An arginine on a helix, a few residues beyond a pair of consecutive prolines, marks the site considered here on the bacterial toxin RelG. The binder is an antibody Fv, and residues are numbered sequentially along each chain shown, without an antibody numbering scheme. All structures and all changes in binding come from computation, and none is measured.

Target sequence: MAYKLRFAKSAIKDLTELDPPLVRAILRYLHQHVEMSDNPRVEGKALKGKLAEYWRYRIGDYRVLCVIQDNILTVLVIKAGHRKDIYR

Starting Fv: VH: EVKLVESGGGLVQPGGSLRLACATSGFTIRNYYHSWVRQPPGKALEWLGFILLLPPLSTTEYSASVKGRFTISRDNSQSSLYLQMNTLRAEDSATYYCARLEGVGGRRGDYWGQGTLVTVSA VL: DIVMTQSPSSLAVSAGEKVTMNCKSSQSLDAWEIELPFLAWYQQKPGQSPKLLIYWASIRGSGVPDRFTGSGSGTDFALTISSVQAEDLAVYYCKQFFTPETFGGGTKLEIK

This is the structural model for those sequences.
Amino acid sequence: MAYKLRFAKSAIKDLTELDPPLVRAILRYLHQHVEMSDNPRVEGKALKGKLAEYWRYRIGDYRVLCVIQDNILTVLVIKAGHRKDIYR
Amino acid sequence: EVKLVESGGGLVQPGGSLRLACATSGFTIRNYYHSWVRQPPGKALEWLGFILLLPPLSTTEYSASVKGRFTISRDNSQSSLYLQMNTLRAEDSATYYCARLEGVGGRRGDYWGQGTLVTVSA
Amino acid sequence: DIVMTQSPSSLAVSAGEKVTMNCKSSQSLDAWEIELPFLAWYQQKPGQSPKLLIYWASIRGSGVPDRFTGSGSGTDFALTISSVQAEDLAVYYCKQFFTPETFGGGTKLEIK
Repeated sequence: MAYKLRFAKSAIKDLTELDPPLVRAILRYLHQHVEMSDNPRVEGKALKGKLAEYWRYRIGDYRVLCVIQDNILTVLVIKAGHRKDIYR
Repeated sequence: EVKLVESGGGLVQPGGSLRLACATSGFTIRNYYHSWVRQPPGKALEWLGFILLLPPLSTTEYSASVKGRFTISRDNSQSSLYLQMNTLRAEDSATYYCARLEGVGGRRGDYWGQGTLVTVSA
Repeated sequence: DIVMTQSPSSLAVSAGEKVTMNCKSSQSLDAWEIELPFLAWYQQKPGQSPKLLIYWASIRGSGVPDRFTGSGSGTDFALTISSVQAEDLAVYYCKQFFTPETFGGGTKLEIK
């Protein structure tokens, strides 16, 4: 059962502000762990507190915040950025 | 202010080696992508390779035309980048530029050095 | 390697005219389902280093005038200058930035 990867406008904007090889690495990672996997939760972690409904992947110093929508088999990317910037 | 200055160009014989330097100053981003690009006189730009700084990691990639002969490296503490060129050929004669993307927020720009000329001639 | 083909190789227009130049890639430059083309346009004025004009096919770089517009997706891209100015005399290059990166052969723009 494969999940579909989707991107919110905010995530696309975040990606356009990163260096192209980094964007390529992030997209490859997400594709491999979401669409090529049976379980989008094998890697990453659930967040706590105000962000408790979000799932976070880590690529080096970069973070990707998602909402995993099990009812429609979708991982929606909402933010991507450096670990120092992502939670503000 | 971000500045890039290439140096180390000159005349070299075929089969020789040359090391170019790209002195950089002024930080405004946390990670950055640096590339080397060359342009033979009167011809198109040719990408040679990049180094991408993703602390604690860095990654290099090269064009097929220079892979195995050229090496991109950086000085840890000096904010300098290098292009080590070995086994030089006549077709390597060009102006060599270093370049990088820079910007915070909305729009991004790039920065290029003035170029340094390499002539490979018997 | 992805081959980038630019056309025309050169053209001349009068100041104030609209110009469109084309860039075609041998493979799609769209990244995985998000229609974010890995394509940039560069301007190189005589005797100068190149300068980024457009990245991600359509986003203007810092300080780039509004008369420059990038468009296209997949394998077909265009750079349009809506009202050419004298200072736009340059060679324009497209570049794809998958790895290895490759430039097109350039389009030389002259002002009559």

In the starting model, heavy-chain Y33 and L52 rest against target P21, while heavy-chain R30 forms a salt bridge with target D85. Light-chain W32, I34 and F38 cover the helical face bearing target V23, R24, L27, R28 and H31, and light-chain W56 and I59 meet target T16. Each design is made from, and compared with, the best sequence so far, called the parent sequence.

Binding affinity following heavy-chain G105S + light-chain F38N is predicted to be about unchanged, and the parent sequence is retained. In CDR-L1, F38 lies against target V23, R24 and L27, whereas the smaller, polar asparagine only grazes target P20. The CDR-H3 serine just reaches target E17. Heavy-chain R30 loses its salt bridge, but heavy-chain P55 gains a backbone hydrogen bond with target G60, one of several new contacts that may offset the losses.

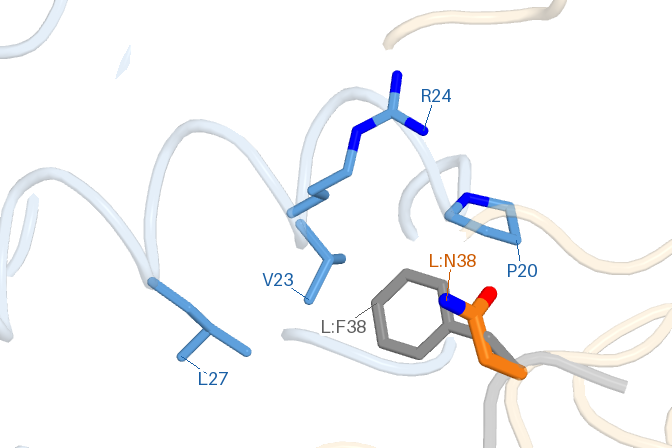
Light-chain F38N is shown with target P20, V23, R24 and L27, with the old side chain gray, the new one orange and target residues blue. In every panel, a dashed line is a polar contact in that particular model; the text goes by what most predictions agree on, which may be fewer bonds.

The next design carries light-chain I34K + F38P. Predicted affinity worsens, and neither mutation is kept. In the parent sequence, these CDR-L1 residues cover a largely nonpolar patch that includes target F7, V23 and L27. A charged lysine and a backbone-constraining proline plausibly suit it poorly, but the variant cannot be placed reliably on the target, so its contacts are unknown.

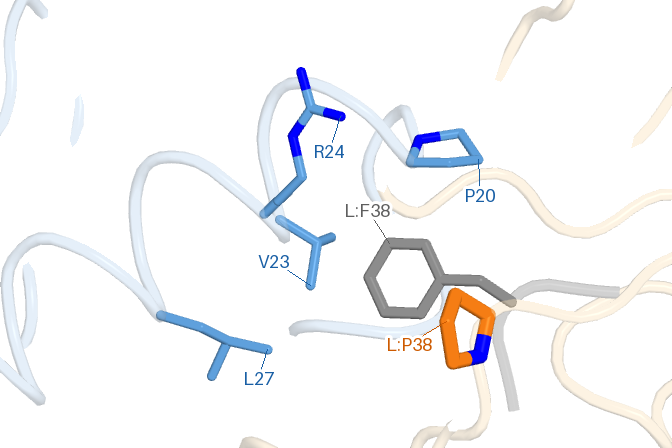
Light-chain F38P is shown with target P20, V23, R24 and L27.

Versus the parent sequence, heavy-chain R30T + R108P is predicted to bind worse and is set aside. Threonine in CDR-H1 gives up the arginine's contact with target H82 and its salt bridge to target D85. Proline in CDR-H3 still touches target E17 but cannot donate a hydrogen bond to its backbone. New hydrogen bonds elsewhere apparently fail to compensate, and either mutation could be responsible.

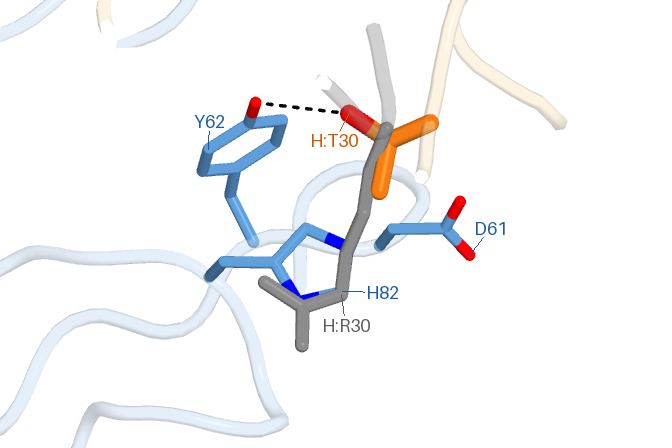
Heavy-chain R30T is shown with target D61, Y62 and H82, with the earlier binder superposed on the new pose.

For modelled binding, heavy-chain N31H + light-chain T99E is essentially inconsequential, and the parent sequence stands. The CDR-H1 histidine loses the asparagine's hydrogen bond to target Y62, and neighbouring R30 releases target H82 and D85. The CDR-L3 glutamate, despite its complementary charge, remains at the fringe of target R24. A new hydrogen bond from the light-chain P100 backbone to that arginine may balance the losses.

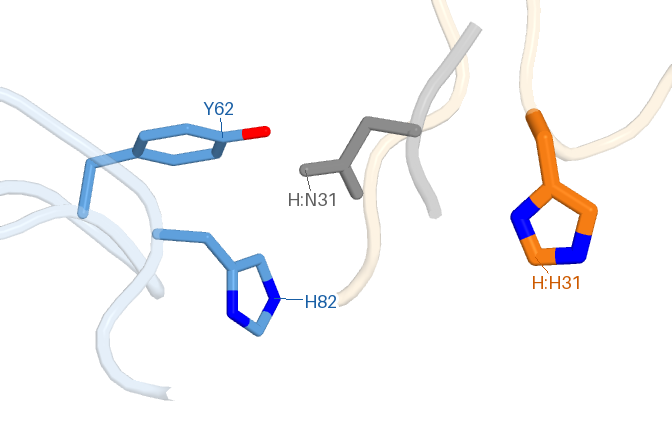
Heavy-chain N31H is shown with target Y62 and H82.

For the light-chain F97Y + F98L variant, binding is expected to be stronger, and it becomes the parent sequence. Tyrosine preserves the ring contact with target P20, and both CDR-L3 positions now form backbone hydrogen bonds to target R24. Because these bonds use the main chain, the mutations may help by settling the loop around the arginine, although their separate contributions are unresolved.

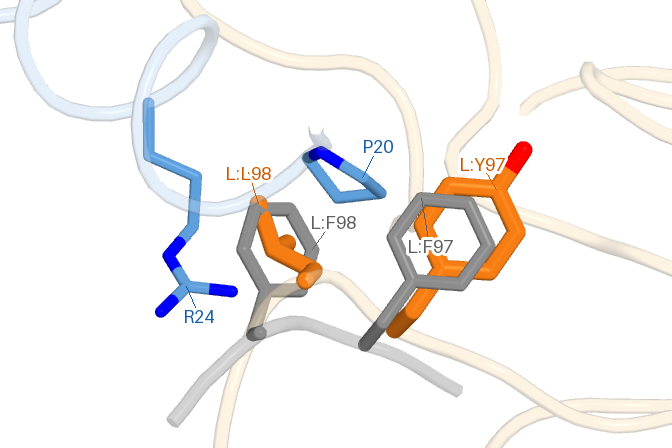
Light-chain F97Y + F98L is shown with target P20 and R24.

With heavy-chain P56N + light-chain F38Y, interaction with the target is predicted to be disfavoured, and the pair is dropped. Local contacts explain little: heavy-chain position 56 still skims target G60, and the light-chain ring still meets target R24. Farther away, heavy-chain L54 leaves target L22 and heavy-chain R108 loses a salt bridge to target D19, which may outweigh a new bridge between heavy-chain R107 and target E17.

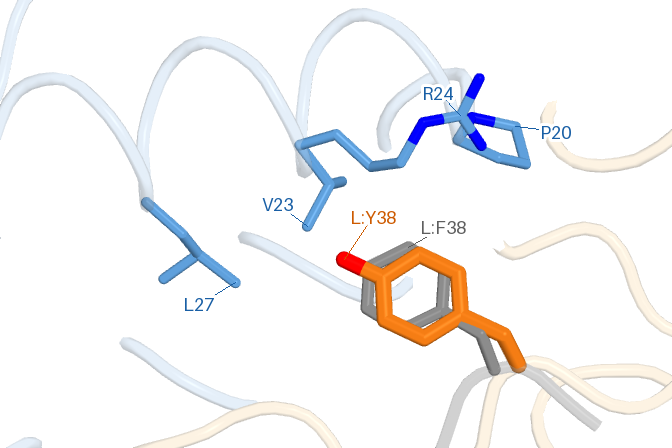
Light-chain F38Y is shown with target P20, V23, R24 and L27.

Computed affinity following heavy-chain V104R + light-chain E101Y turns out higher, and both mutations enter the parent sequence. Neither original residue has a persistent target contact. The CDR-H3 arginine now approaches target D19, and the CDR-L3 tyrosine brushes target P20, P21 and R24. Heavy-chain P56 and L57 gain contacts with target I59 and L22, respectively, while two polar links to target D19 disappear. A more positive binder may suit this acidic loop, but such light contacts leave the cause uncertain.

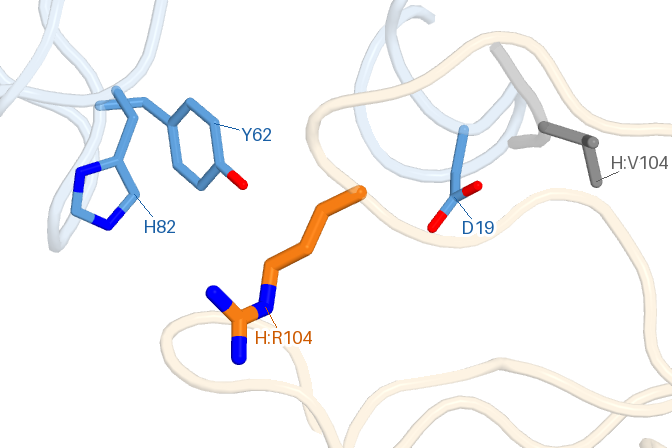
Heavy-chain V104R is shown with target D19, Y62 and H82, with the earlier binder superposed on the new pose.

Heavy-chain G103S + light-chain W32L is introduced next. Predicted affinity is roughly maintained, and the pair is not adopted. The CDR-L1 leucine keeps target L27 and H31 but lacks the tryptophan's reach to target R24 and R28. The serine itself hardly engages the target, yet adjacent heavy-chain R104 gains a salt bridge and a backbone hydrogen bond to target D19, possibly compensating for the smaller light-chain footprint.

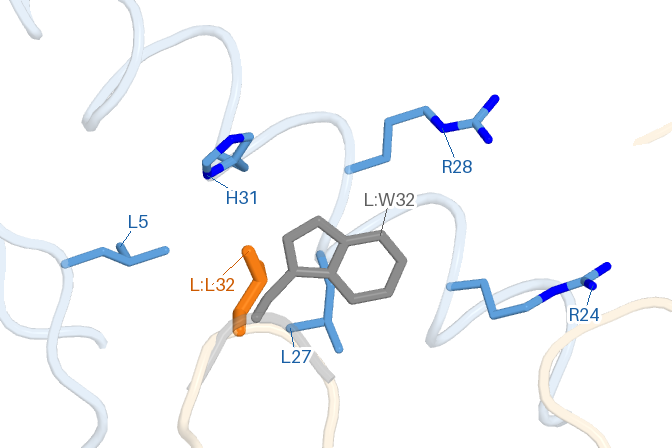
Light-chain W32L is shown with target L5, R24, L27, R28 and H31.

Relative to the parent sequence, heavy-chain Y33D + L52M binds far worse in the prediction and is discarded. The CDR-H1 tyrosine spans target D19, P20 and P21. Aspartate keeps only the last of these contacts and brings a negative charge close to target D19. Since the CDR-H2 methionine preserves the leucine's contact with target P21, ring loss and charge repulsion are the likelier explanation.

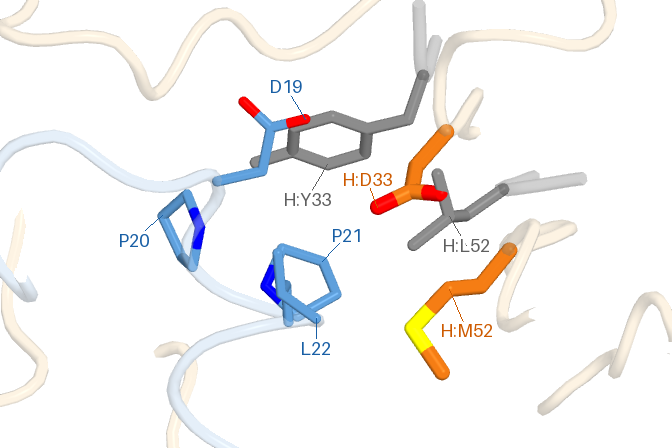
Heavy-chain Y33D + L52M is shown with target D19, P20, P21 and L22.

For predicted binding, heavy-chain Y33D + light-chain Y55H is very harmful, and the parent sequence is retained. The aspartate again sits near the like charge of target D19, this time covering neither proline. The framework histidine, like the tyrosine it replaces, scarcely meets target T16. A second large loss with a different partner mutation strengthens the case against heavy-chain Y33D without isolating it.

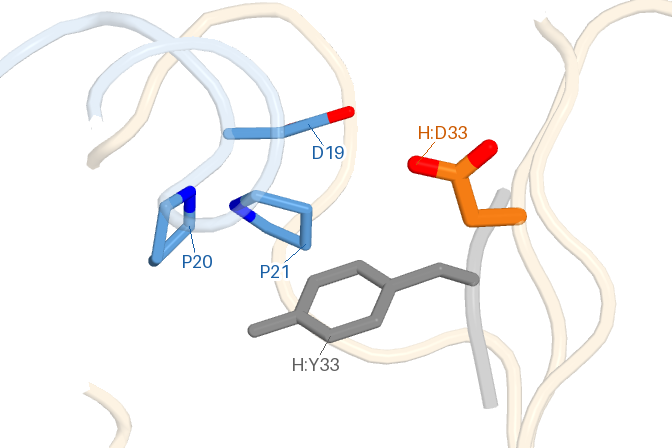
Heavy-chain Y33D is shown with target D19, P20 and P21.

For the heavy-chain L54I + light-chain F38M variant, binding is expected to be weaker than that of the parent sequence, which is kept. The CDR-H2 position remains marginal to target D19 with either side chain. The light-chain methionine touches target P20 and R24 but gives up the phenylalanine's contacts with target V23 and L27, suggesting that a flexible chain covers this helix less fully than a flat ring.

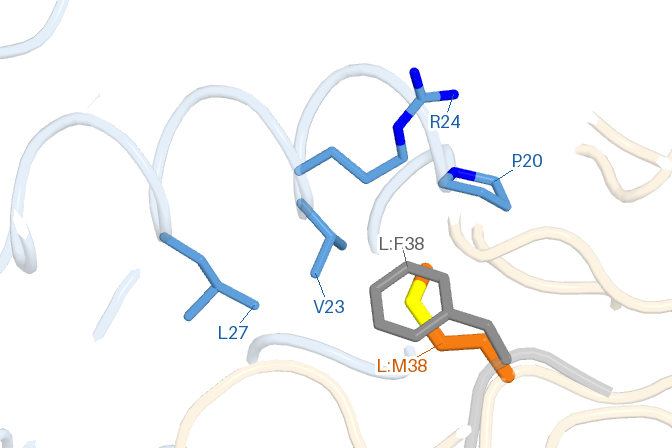
Light-chain F38M is shown with target P20, V23, R24 and L27.

With heavy-chain F50E + light-chain I34D, the modelled interaction is strongly disfavoured, and the design is dropped. In the parent sequence, F50 in CDR-H2 lies on target P21, and I34 in CDR-L1 sits among target F7, I12 and L27. Burying a carboxylate at either nonpolar site would probably be costly, although no dependable bound structure is available for the variant.

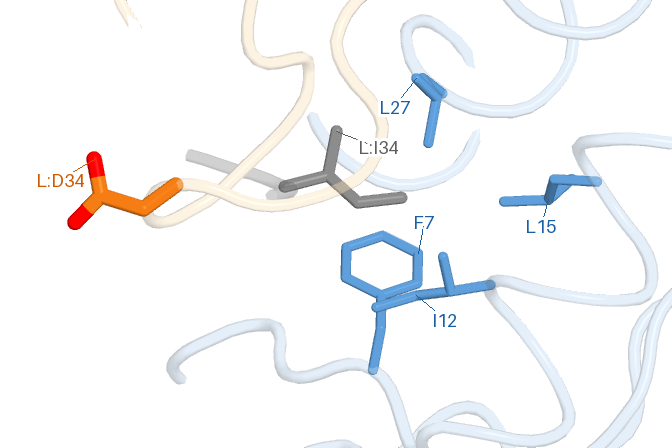
Light-chain I34D is shown with target F7, I12, L15 and L27, with the variant superposed on the earlier pose.

Affinity following light-chain I59N + T99E is computed to be lower, so neither mutation is retained. The CDR-L2 asparagine loses the isoleucine's contact with target T16, while the glutamate again stays peripheral to target R24. Heavy-chain P56 also parts from target I59. Because light-chain T99E appears earlier in a neutral pair, lost nonpolar contact with the target threonine is the more plausible cause.

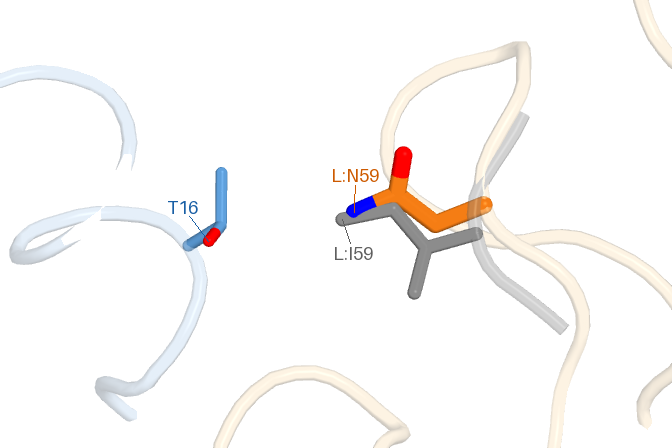
Light-chain I59N is shown with target T16.

The next design combines heavy-chain Y33M + light-chain I34L. Predicted affinity worsens greatly, and the parent sequence stands. Leucine preserves the contacts with target F7, I12 and L27, but methionine reaches only target P21, leaving target D19 and P20. The binder shifts, and heavy-chain F50 and L52 both lose target P21. Methionine is uncharged, so loss of the tyrosine ring may matter even without repulsion.

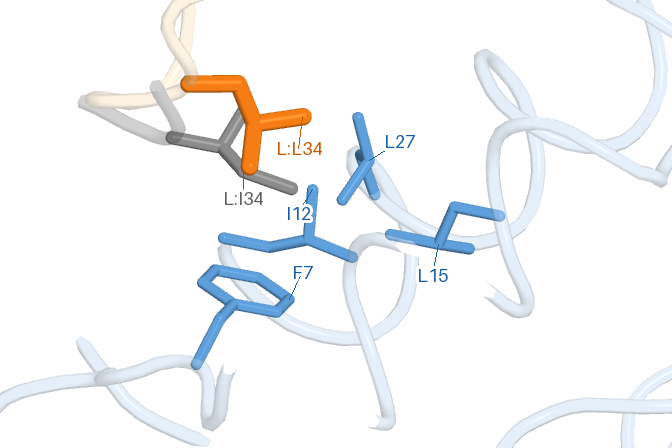
Light-chain I34L is shown with target F7, I12, L15 and L27.

Versus the parent sequence, light-chain L98I + T99P is predicted to bind far worse and is set aside. Proline makes closer contact with target R24, but that arginine loses both its hydrogen bond to the backbone of light-chain position 98 and its salt bridge to heavy-chain framework E61. A β-branched residue followed by proline may reshape CDR-L3 in a way that the added contact cannot repay.

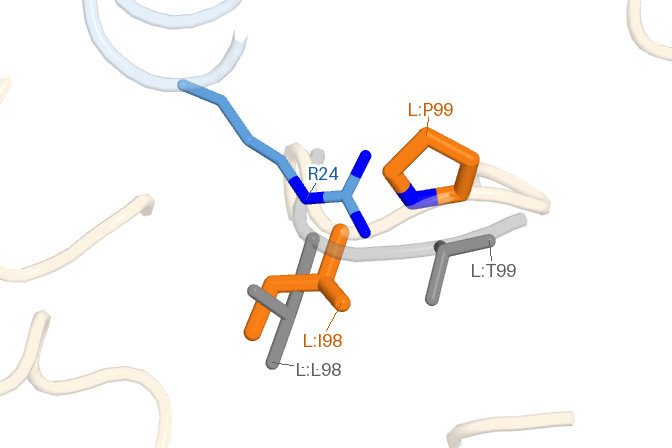
Light-chain L98I + T99P is shown with target R24, with the earlier binder superposed on the new pose.

For computed binding, heavy-chain E102W + light-chain E33H is beneficial, and this design becomes the parent sequence. In CDR-H3, a glutamate at the edge of target D19 gives way to an indole lying against target P20. Heavy-chain R104 now forms a salt bridge and a backbone hydrogen bond with target D19 and contacts target L22. Light-chain position 33 has no stable contact before or after. The gain therefore plausibly reflects better proline coverage and removal of a like charge, though a light-chain contribution is not excluded.

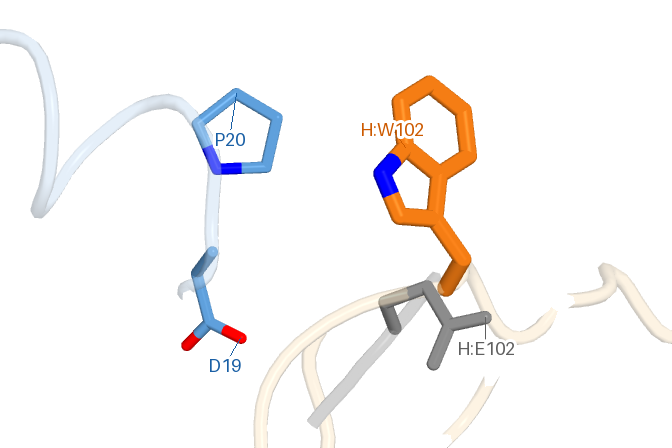
Heavy-chain E102W is shown with target D19 and P20.

For the heavy-chain Y33E + light-chain W32Y variant, binding is expected to be much weaker, and the parent sequence is kept. Glutamate reduces the coverage of target D19, P20 and P21 to a glancing contact with the last, and heavy-chain F50 also leaves that proline. The light-chain tyrosine retains target L27, R28 and H31, losing only target R24. Since leucine is tolerated there in an earlier pair, the heavy-chain mutation is the likelier cause.

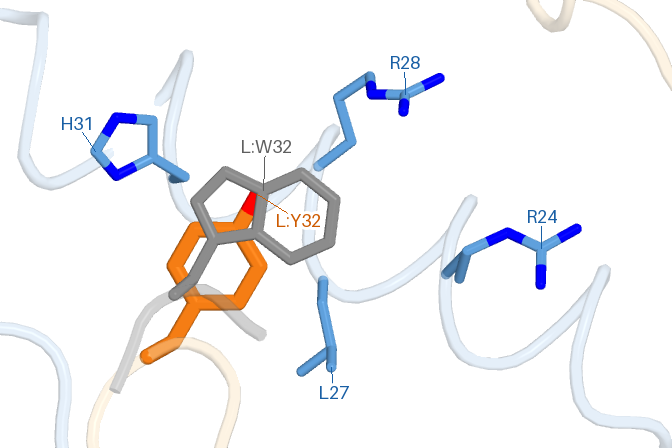
Light-chain W32Y is shown with target R24, L27, R28 and H31.

With heavy-chain L57M + light-chain F38Y, interaction is predicted to be strongly disfavoured, and the pair is not carried forward. The CDR-H2 methionine moves from target P21 and L22 to target A25, and adjacent heavy-chain P56 loses target L22 and Y62. The tyrosine only skims target P20, V23, R24 and L27, all of which phenylalanine contacts closely. Its hydroxyl may fit poorly, but both chains lose packing and the effects cannot be separated.

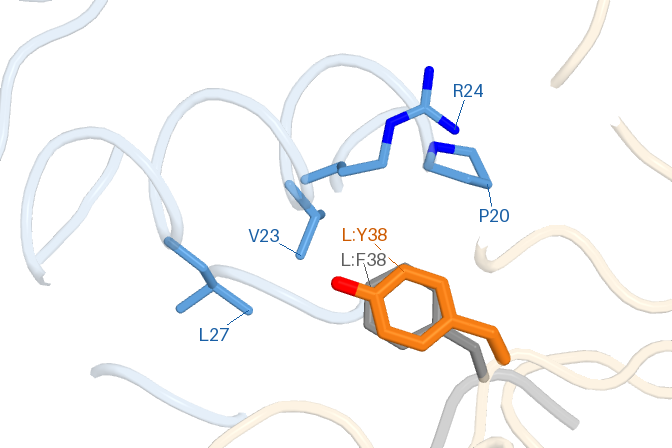
Light-chain F38Y is shown with target P20, V23, R24 and L27.

The best design overall carries heavy-chain E102W + V104R and light-chain E33H + F97Y + F98L + E101Y. It is predicted to bind far better than the starting Fv, and its interface is modelled with confidence.

Final Fv: VH: EVKLVESGGGLVQPGGSLRLACATSGFTIRNYYHSWVRQPPGKALEWLGFILLLPPLSTTEYSASVKGRFTISRDNSQSSLYLQMNTLRAEDSATYYCARLWGRGGRRGDYWGQGTLVTVSA VL: DIVMTQSPSSLAVSAGEKVTMNCKSSQSLDAWHIELPFLAWYQQKPGQSPKLLIYWASIRGSGVPDRFTGSGSGTDFALTISSVQAEDLAVYYCKQYLTPYTFGGGTKLEIK

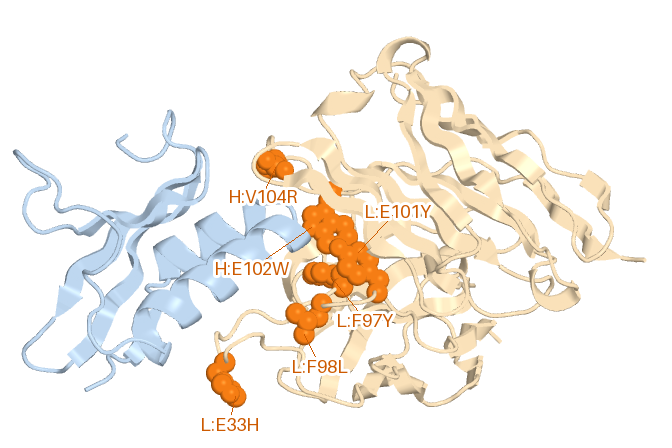
The final complex is shown with the target pale blue, the binder pale orange and side chains that differ from the start as orange spheres.

The predictions favour aromatic coverage of target P20 and P21, supplied by heavy-chain Y33, F50 and W102 and light-chain Y97. Support is strongest for heavy-chain Y33, since every design replacing it is predicted to bind far worse. The flanking charges are best met by complementary partners: heavy-chain R104 for target D19, and heavy-chain E61 together with the light-chain L98 backbone for target R24.

Around this centre, the models favour hydrophobic side chains: light-chain I34 against target F7, I12 and L27, light-chain W56 and I59 at target T16, and heavy-chain P56 and L57 at target L22. Phenylalanine is the best-supported choice at light-chain position 38, although one design with asparagine holds level, and light-chain position 32 appears to accept leucine as well as tryptophan. With the caveat that all mutations are assessed in pairs, the predictions argue against acidic residues near target D19, charges in the nonpolar patch around target F7 and L27, tyrosine at light-chain position 38, and CDR-L3 changes that break the backbone hydrogen bond to target R24.